Interviewer: The starting design is an antibody Fv against a YcfA family protein from Candidatus Woesebacteria.

The target is: MARLPILRPSELVKIIQKQGFVKDRHSGSHAIFVHSDGRWTSIPIHRKTIGKGLLRKILNDIKLSPSDLKKK

The starting design is: VH: EVQLVQSGAEVKKPGASVKVSCKASGYNFILVAKWWVRQAPGQGLEWIGYISPARREITYARKFQGRVTMTADTSTSTVYMELSSLRSEDTAVYYCAREGDDPEPQAEYWGQGTLVTVSS VL: DVQVTQSPSSLSASVGDRVTITCRSSQSLEDSDGDNSLSWYLHKPGKAPQLLIYEVSNRLSGVPDRFSGSGSGTDFTLTISSLQPEDFATYYCQQDSPGSITFGQGTKVEIK

Predicted structure:
């Protein structure tokens, strides 16, 4: 079973930007990212790291696997 | 390059409506929310609201709820702001704007502004 | 809504002067992570507003080093360390609390 990496918000943002996600709006402590195919998610941008539970929710929102986080 | 080009100046009578357009180019229009901001003569900047075409989300500043309608036309890459029941105090330059590409910055790109004059 | 108030409303200065503008919010802008959503804009007549500083102290790419921001909670400051001819303009602070974006009333910086 593949373990989720420990990521900073900036690292996750770079990964999803390579996947075609673009910032829609900065809302409070979160930035909303959208894709032209209708997928979107909200990423906390002020935290030191993203917790595993939240990271799984984000991956679910955007249809990425843990292995996609390693490819960059 | 990112460009936001707005419709031309308008002169309106009290009680009428005005619809200002903002045509986007240089990026995928549907992916980034647009702000509307105005400045009346001798006054500061005032946020009116924003529209996110991708998320189908619209937020209006409380002061403008009930009088403002924002729409988007993806076929022409254009957002619109319509203000109804115009009063003389609605005389202002109206700007559209969008946020920057990085997660943290807010309104980085701006249209040239549209003067709306409401005269009685 | 959260209100922000700038001080002074206007000032006169010469090229090379150090300029300080304050912004006070009606309630703390600090989120649970210790960050504050407070931005600074420059606005000249006949031109669109220009973002200078975001999240208190971060300069937007291309903004000169003479512009700096500081503060937290309810009190924030924009400083121009050595005023240049292109810096004569009106400056606005802007806060973002969820559901409520507001600008200060502006500070006009005029040539003396």
């Amino acid at each position: 079973m593949a373990r989720l990496p420990i990521l900073r918000p900036s690292e996750l943002v770079k990964i999803i930007q390579k996947q075609g996600f673009v910032k829609d709006r900065h809302s409070g402590s979160h930035a909303i990212f959208v894709h032209s195919d209708g997928r979107w998610t909200s990423i906390p941008i002020h935290r030191k790291t993203i917790g595993k539970g939240l990271l799984r929710k984000i991956l679910n929102d955007i249809k990425l696997s843990p292995s996609d986080l390693k490819k960059k | 390059e990112v460009q936001l080009v707005q419709s031309g100046a308008e002169v309106k009578k009290p009680g009428a409506s005005v619809k200002v357009s903002c045509k986007a180019s240089g990026y995928n229009f549907i992916l980034v929310a647009k702000w509307w901001v105005r400045q009346a003569p001798g006054q500061g900047l005032e946020w009116i609201g924003y529209i996110s075409p991708a998320r189908r989300e619209i937020t209006y500043a409380r002061k403008f709820q009930g009088r403002v309608t924002m729409t988007a036309d993806t076929s022409t890459s254009t957002v619109y702001m319509e203000l109804s029941s115009l009063r003389s105090e609605d005389t202002a330059v109206y700007y559209c704007a969008r946020e920057g590409d990085d997660p943290e910055p807010q309104a980085e790109y701006w249209g040239q502004g549209t003067l709306v004059t409401v005269s009685s | 809504d959260v209100q922000v108030t700038q001080s002074p409303s206007s000032l006169s200065a010469s090229v090379g002067d150090r300029v300080t503008i304050t912004c006070r919010s009606s309630q703390s802008l600090e989120d649970s992570d210790g960050d504050n959503s407070l931005s600074w804009y420059l606005h000249k007549p006949g031109k669109a507003p220009q973002l200078l500083i975001y999240e208190v102290s971060n300069r937007l790419s291309g903004v000169p080093d003479r512009f700096s921001g500081s503060g937290s909670g309810t009190d924030f400051t924009l400083t121009i360390s050595s005023l240049q001819p292109e810096d004569f303009a009106t400056y606005y602070c802007q806060q973002d609390s969820p559901g409520s974006i507001t600008f200060g009333q502006g500070t006009k910086v005029e040539i003396k």

How does it sit?

Designer: It lies along a target strand. With each chain numbered sequentially, heavy Ala33 pairs backbones with target Asp24, while heavy Arg55 and Glu99 form salt bridges with target Asp24 and Lys23 respectively. The light chain reaches the loop around target His46. All structures and binding changes here are computed, with no measurement to confirm them.

Interviewer: Would heavy alanine 33 to arginine, with light glutamate 55 to tyrosine, hurt binding?

Designer: Yes, it's predicted to hurt badly. Heavy Ala33 fits against target Asp24 and Arg25, and light Glu55 hydrogen-bonds to target His26 and His46. The variant has no reliable pose; either larger residue might crowd the interface.

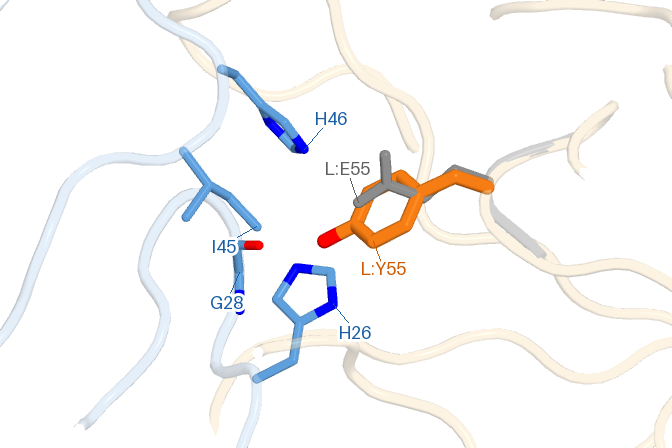
Light glutamate 55 to tyrosine, overlaid on the earlier pose, with the old side chain gray, the new orange, and target His26, Gly28, Ile45 and His46 blue. Each close-up shows one of several predicted models, with close polar atoms joined by dashes; a bond that most other predictions lack is treated as absent in the text.

Interviewer: Does heavy alanine 54 to aspartate improve complementarity?

Designer: No, predicted binding worsens sharply. The alanine rests on target Val34, and the variant can't be placed confidently. A carboxylate probably suits neither that hydrophobic neighbor nor the nearby target Asp24.

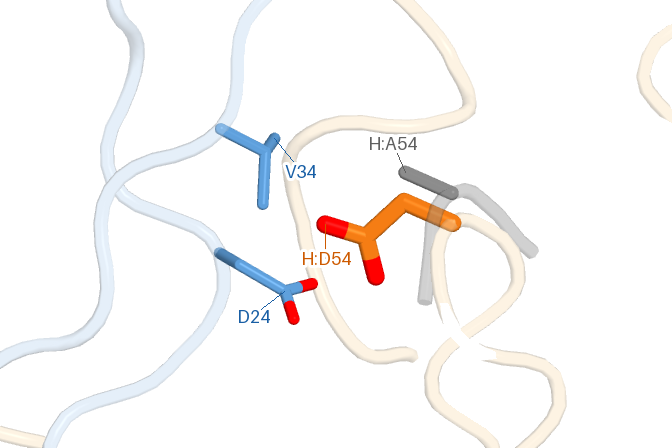
Heavy alanine 54 to aspartate, overlaid on the earlier pose, with target Asp24 and Val34.

Interviewer: Is heavy glutamate 104 to proline worth pursuing?

Designer: No, it should bind far worse. The glutamate only grazes the target, so its contacts don't explain this. The pose becomes uncertain, perhaps because proline restricts the heavy CDR3 backbone.

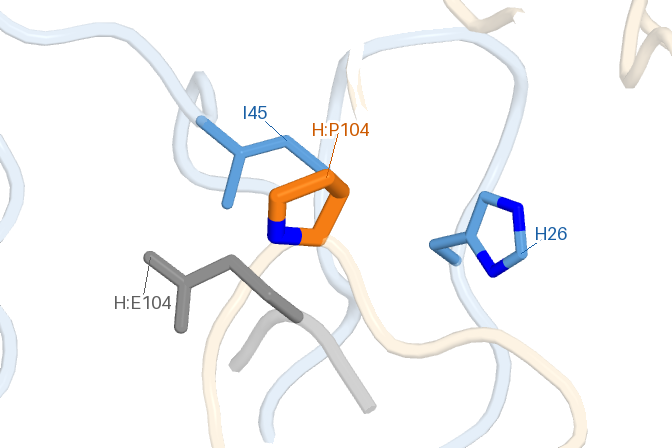
Heavy glutamate 104 to proline, with target His26 and Ile45.

Interviewer: Does heavy arginine 55 to histidine, with heavy proline 105 to leucine, improve binding?

Designer: No, it's predicted to make binding much worse. Besides its salt bridge, the arginine lies against target Ile32, Val34 and Trp40, while the proline's backbone bonds to target Lys23. No dependable pose emerges, and neither edit can be singled out.

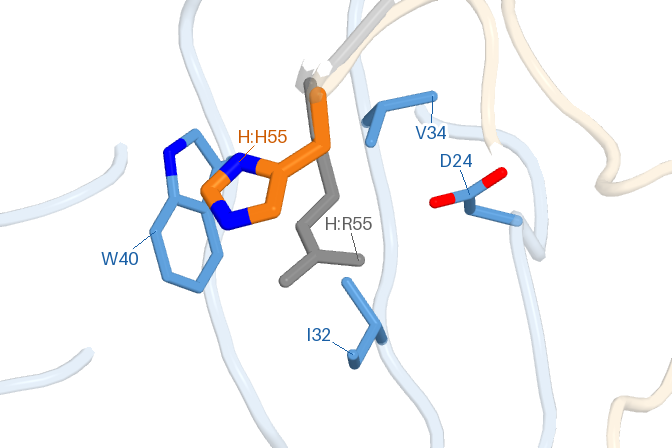
Heavy arginine 55 to histidine, overlaid on the earlier pose, with target Asp24, Ile32, Val34 and Trp40.

Interviewer: Would heavy valine 32 to leucine hurt how the binder sticks?

Designer: Yes, severely, by prediction. The valine only brushes target Val22, Lys23 and Asp24, yet leucine leaves the placement unresolved. Extra length may disturb the loop carrying heavy Ala33.

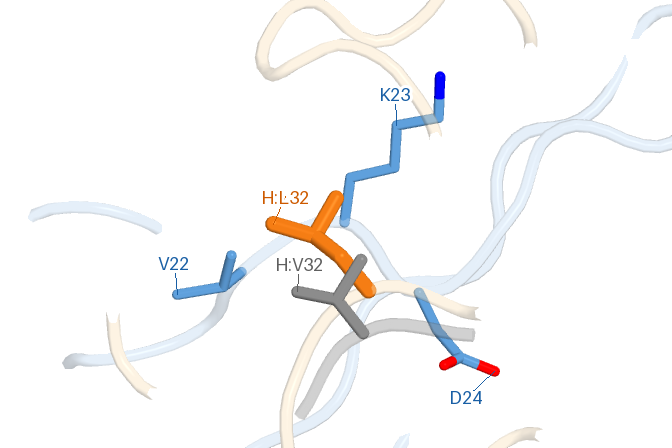
Heavy valine 32 to leucine, with target Val22, Lys23 and Asp24.

Interviewer: Does heavy proline 105 to glutamate improve the fit?

Designer: Yes, predicted binding improves, and this becomes the incumbent, the design later edits build on. Both residues hydrogen-bond to target Lys23 through their backbone, so the contacts don't show why. Negative charge near that lysine may help.

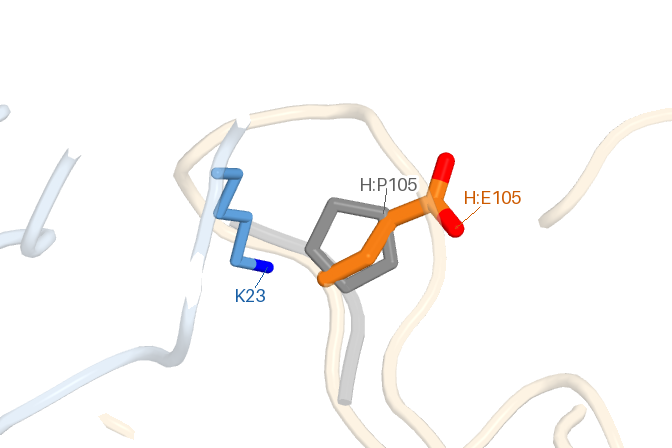
Heavy proline 105 to glutamate, with target Lys23.

Interviewer: Is the heavy arginine 55 to leucine variant worth pursuing?

Designer: Yes, it's expected to bind better and becomes the incumbent. Arginine pairs with target Asp24 but also sits near the positive target Arg25. Leucine keeps contact with target Val34 and Trp40 while giving up target Asp24 and Ile32, and heavy Pro103 loses a backbone bond to target Lys23. Hydrophobic packing without repulsion plausibly outweighs those losses.

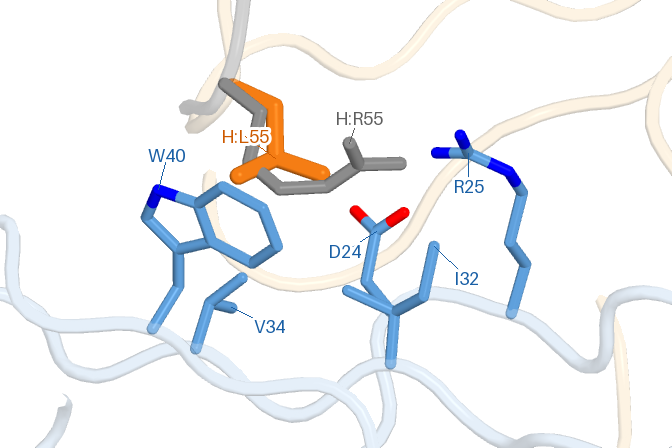
Heavy arginine 55 to leucine, with target Asp24, Arg25, Val34 and Trp40.

Interviewer: Does light aspartate 96 to tyrosine improve binding?

Designer: No, it's modelled as roughly neutral, so aspartate stays. Hydrogen bonds to target His26 and the Gly28 backbone give way to packing against that histidine. Contacts come and go elsewhere too, and the changes may cancel.

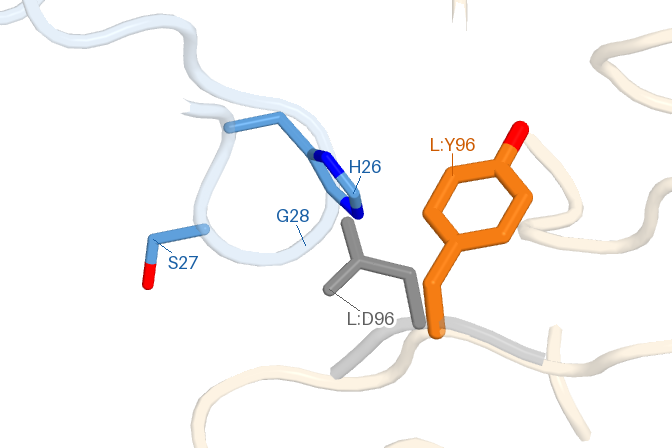
Light aspartate 96 to tyrosine, with target His26, Ser27 and Gly28.

Interviewer: Would heavy valine 32 to methionine, with light aspartate 96 to serine, hurt?

Designer: Yes, it's predicted to hurt greatly. Methionine reaches target Lys23, but serine loses both of aspartate's hydrogen bonds and, unlike tyrosine, offers little packing instead. Either that or a longer residue at heavy 32 could be responsible.

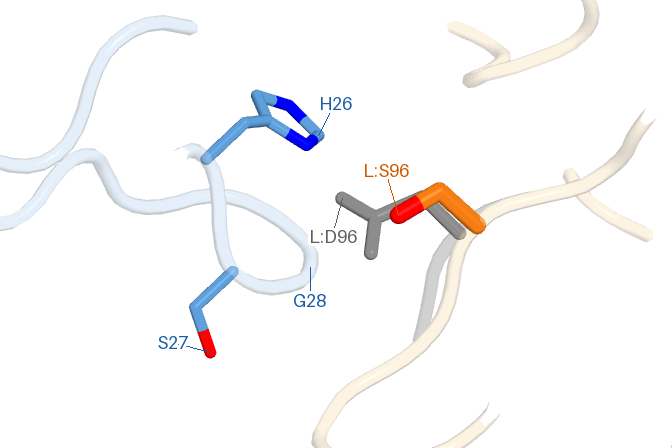
Light aspartate 96 to serine, with target His26, Ser27 and Gly28.

Interviewer: Does heavy leucine 31 to arginine, with light aspartate 31 to glutamate, improve complementarity?

Designer: No, computed binding falls steeply. The leucine covers target Val22, Val34 and Ser36, and the aspartate touches target Ser29. Charge may suit those valines poorly, but with paired edits and no trustworthy pose, that's tentative.

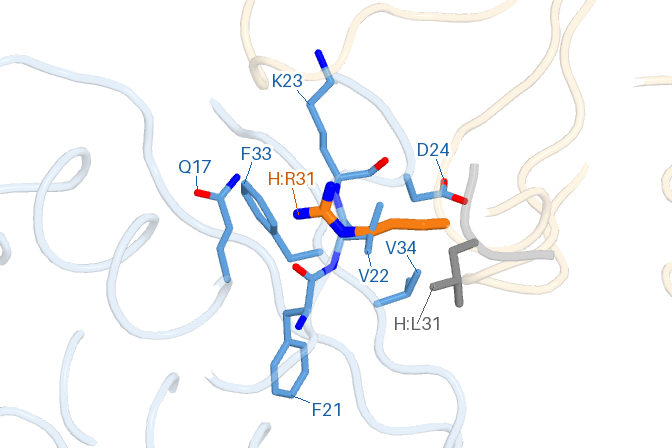
Heavy leucine 31 to arginine, overlaid on the earlier pose, with target residues including Val22 and Val34.

Interviewer: Is heavy glutamate 104 to histidine, with heavy glutamine 106 to threonine, worth pursuing?

Designer: No, it's expected to bind far worse. In the incumbent, the glutamate leans on target Ile45 and the glutamine hydrogen-bonds to target His26. Either contact might be lost, though the new pose is too uncertain to tell.

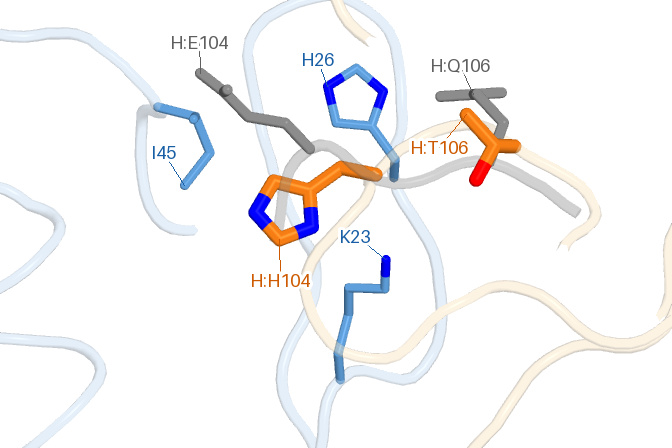
Heavy glutamate 104 to histidine and glutamine 106 to threonine, overlaid on the earlier pose, with target Lys23, His26 and Ile45.

Interviewer: Does heavy glutamate 99 to tryptophan, with light serine 37 to threonine, improve binding?

Designer: No, predicted binding gets worse. Tryptophan still touches target Arg25 and His26 but loses the salt bridge to target Lys23 and the bond to the histidine's backbone. Threonine settles against target Gly28, and heavy Leu31 loses its packing, partly replaced by heavy Ile30. The lost polar bonds may matter, but the edits aren't separated.

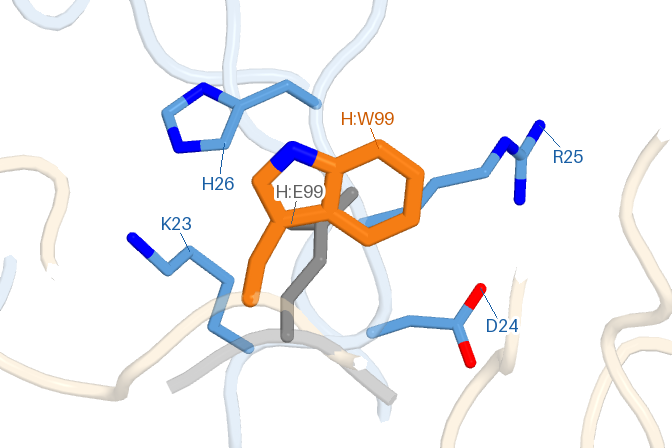
Heavy glutamate 99 to tryptophan, with target Lys23, Asp24, Arg25 and His26.

Interviewer: Would heavy glycine 100 to aspartate hurt?

Designer: Yes, it's predicted to hurt. The backbone bond to target Lys23 survives, but heavy Leu31 again loses its patch, and heavy Ile30 takes over without covering target Val34. A side chain here may shift the neighboring loop.

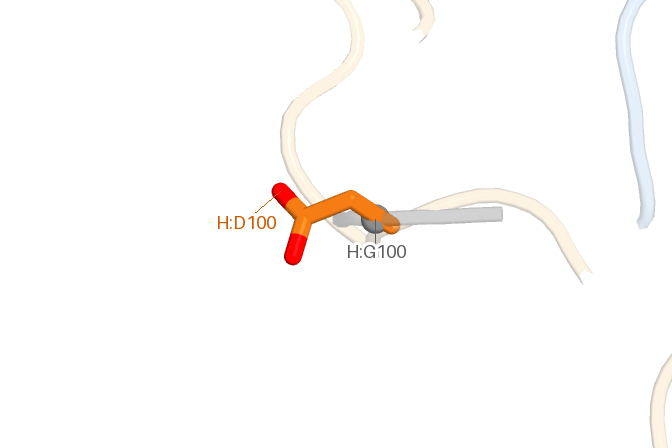
Heavy glycine 100 to aspartate, with no target residue close enough to draw.

Interviewer: Does light serine 32 to arginine improve complementarity?

Designer: No, modelled binding is about unchanged, and the incumbent stays. Neither residue makes lasting contact with the target, which probably explains it.

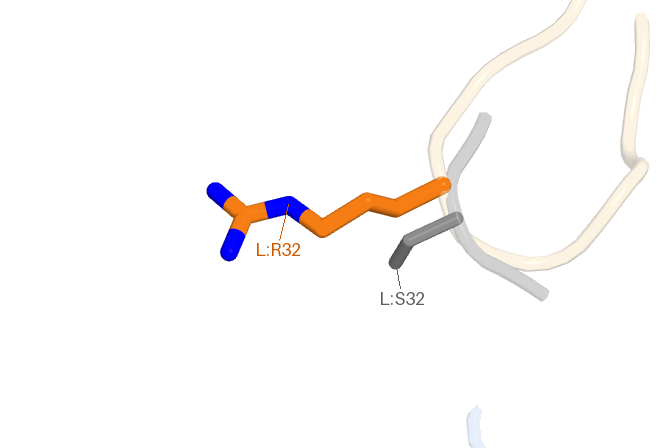
Light serine 32 to arginine, with no target residue close enough to draw.

Interviewer: Is heavy glutamate 105 to proline, with heavy alanine 107 to leucine, worth pursuing?

Designer: Yes, it's predicted to bind better and becomes the incumbent. Heavy 105 trades its backbone bond to target Lys23 for packing against target His26, which also gains contact with heavy Trp35 and a hydrogen bond from heavy Glu99. The heavy Asp101 backbone reaches target Gln17, while heavy Pro103, Glu104 and Gln106 let go of target Phe33, Ile45 and His26 respectively. Neither residue at heavy 107 steadily touches the target. The loop seems to resettle, but neither edit alone earns the credit, especially as glutamate beats proline in the earlier setting.

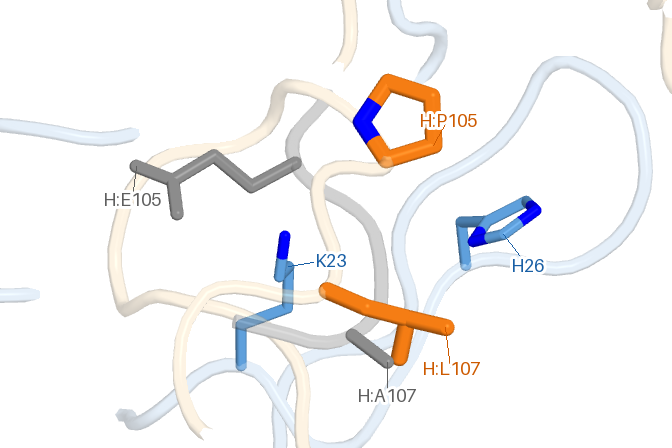
Heavy glutamate 105 to proline and alanine 107 to leucine, with target Lys23 and His26.

Interviewer: Does heavy alanine 33 to threonine, with heavy tyrosine 50 to threonine, improve binding?

Designer: No, it's expected to make binding worse. Heavy Thr33 keeps alanine's contacts and adds a hydrogen bond to target Asp24, but heavy Thr50 loses tyrosine's packing and hydrogen bond with target Arg25. That loss may outweigh the gain, though neither edit is tested alone.

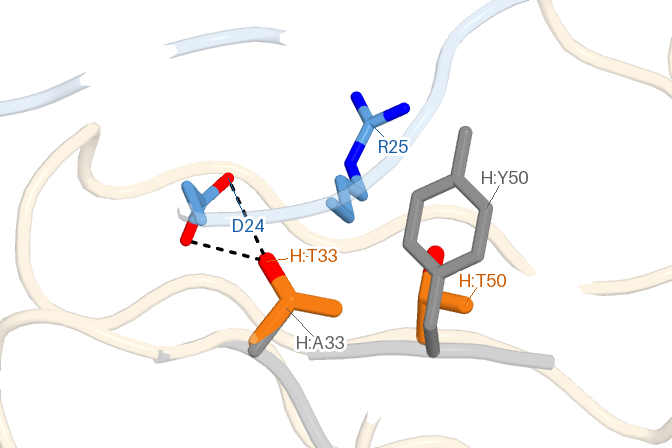
Heavy alanine 33 to threonine and tyrosine 50 to threonine, with target Asp24 and Arg25.

Interviewer: Which design ranks best overall?

Designer: The one carrying heavy arginine 55 to leucine and heavy alanine 107 to leucine, with heavy 105 back at proline. It's predicted to bind far better than the start, with a confidently modelled interface.

Its sequence is: VH: EVQLVQSGAEVKKPGASVKVSCKASGYNFILVAKWWVRQAPGQGLEWIGYISPALREITYARKFQGRVTMTADTSTSTVYMELSSLRSEDTAVYYCAREGDDPEPQLEYWGQGTLVTVSS VL: DVQVTQSPSSLSASVGDRVTITCRSSQSLEDSDGDNSLSWYLHKPGKAPQLLIYEVSNRLSGVPDRFSGSGSGTDFTLTISSLQPEDFATYYCQQDSPGSITFGQGTKVEIK

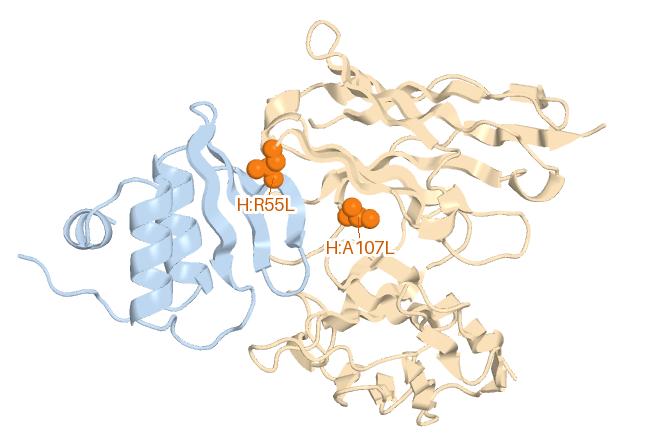
The final complex, with the target pale blue, the binder pale orange and side chains that differ from the start as orange spheres.

Interviewer: What does this target want from a binder?

Designer: The predictions favor a grip on the target strand from Lys23 to His26. Target Lys23 takes a carboxylate from heavy Glu99 and backbone bonds from heavy CDR3. Target Asp24 bonds with small residues, heavy Ala33 and Ser52, while target Arg25 meets aromatic heavy Tyr50 and acidic heavy Glu57. Target His26 gets packing from heavy Trp35 and Pro105, modelled with leucine at heavy 107, and hydrogen bonds from heavy Glu99 and light Asp96.

Around target Val34, they favor nonpolar side chains: heavy Leu31, Ala54 and Leu55. They argue against charge on that patch, longer residues at heavy 32, aspartate at heavy 100 and proline at heavy 104. Even positions that hardly touch the target deserve care, since they may hold the binding loops in shape.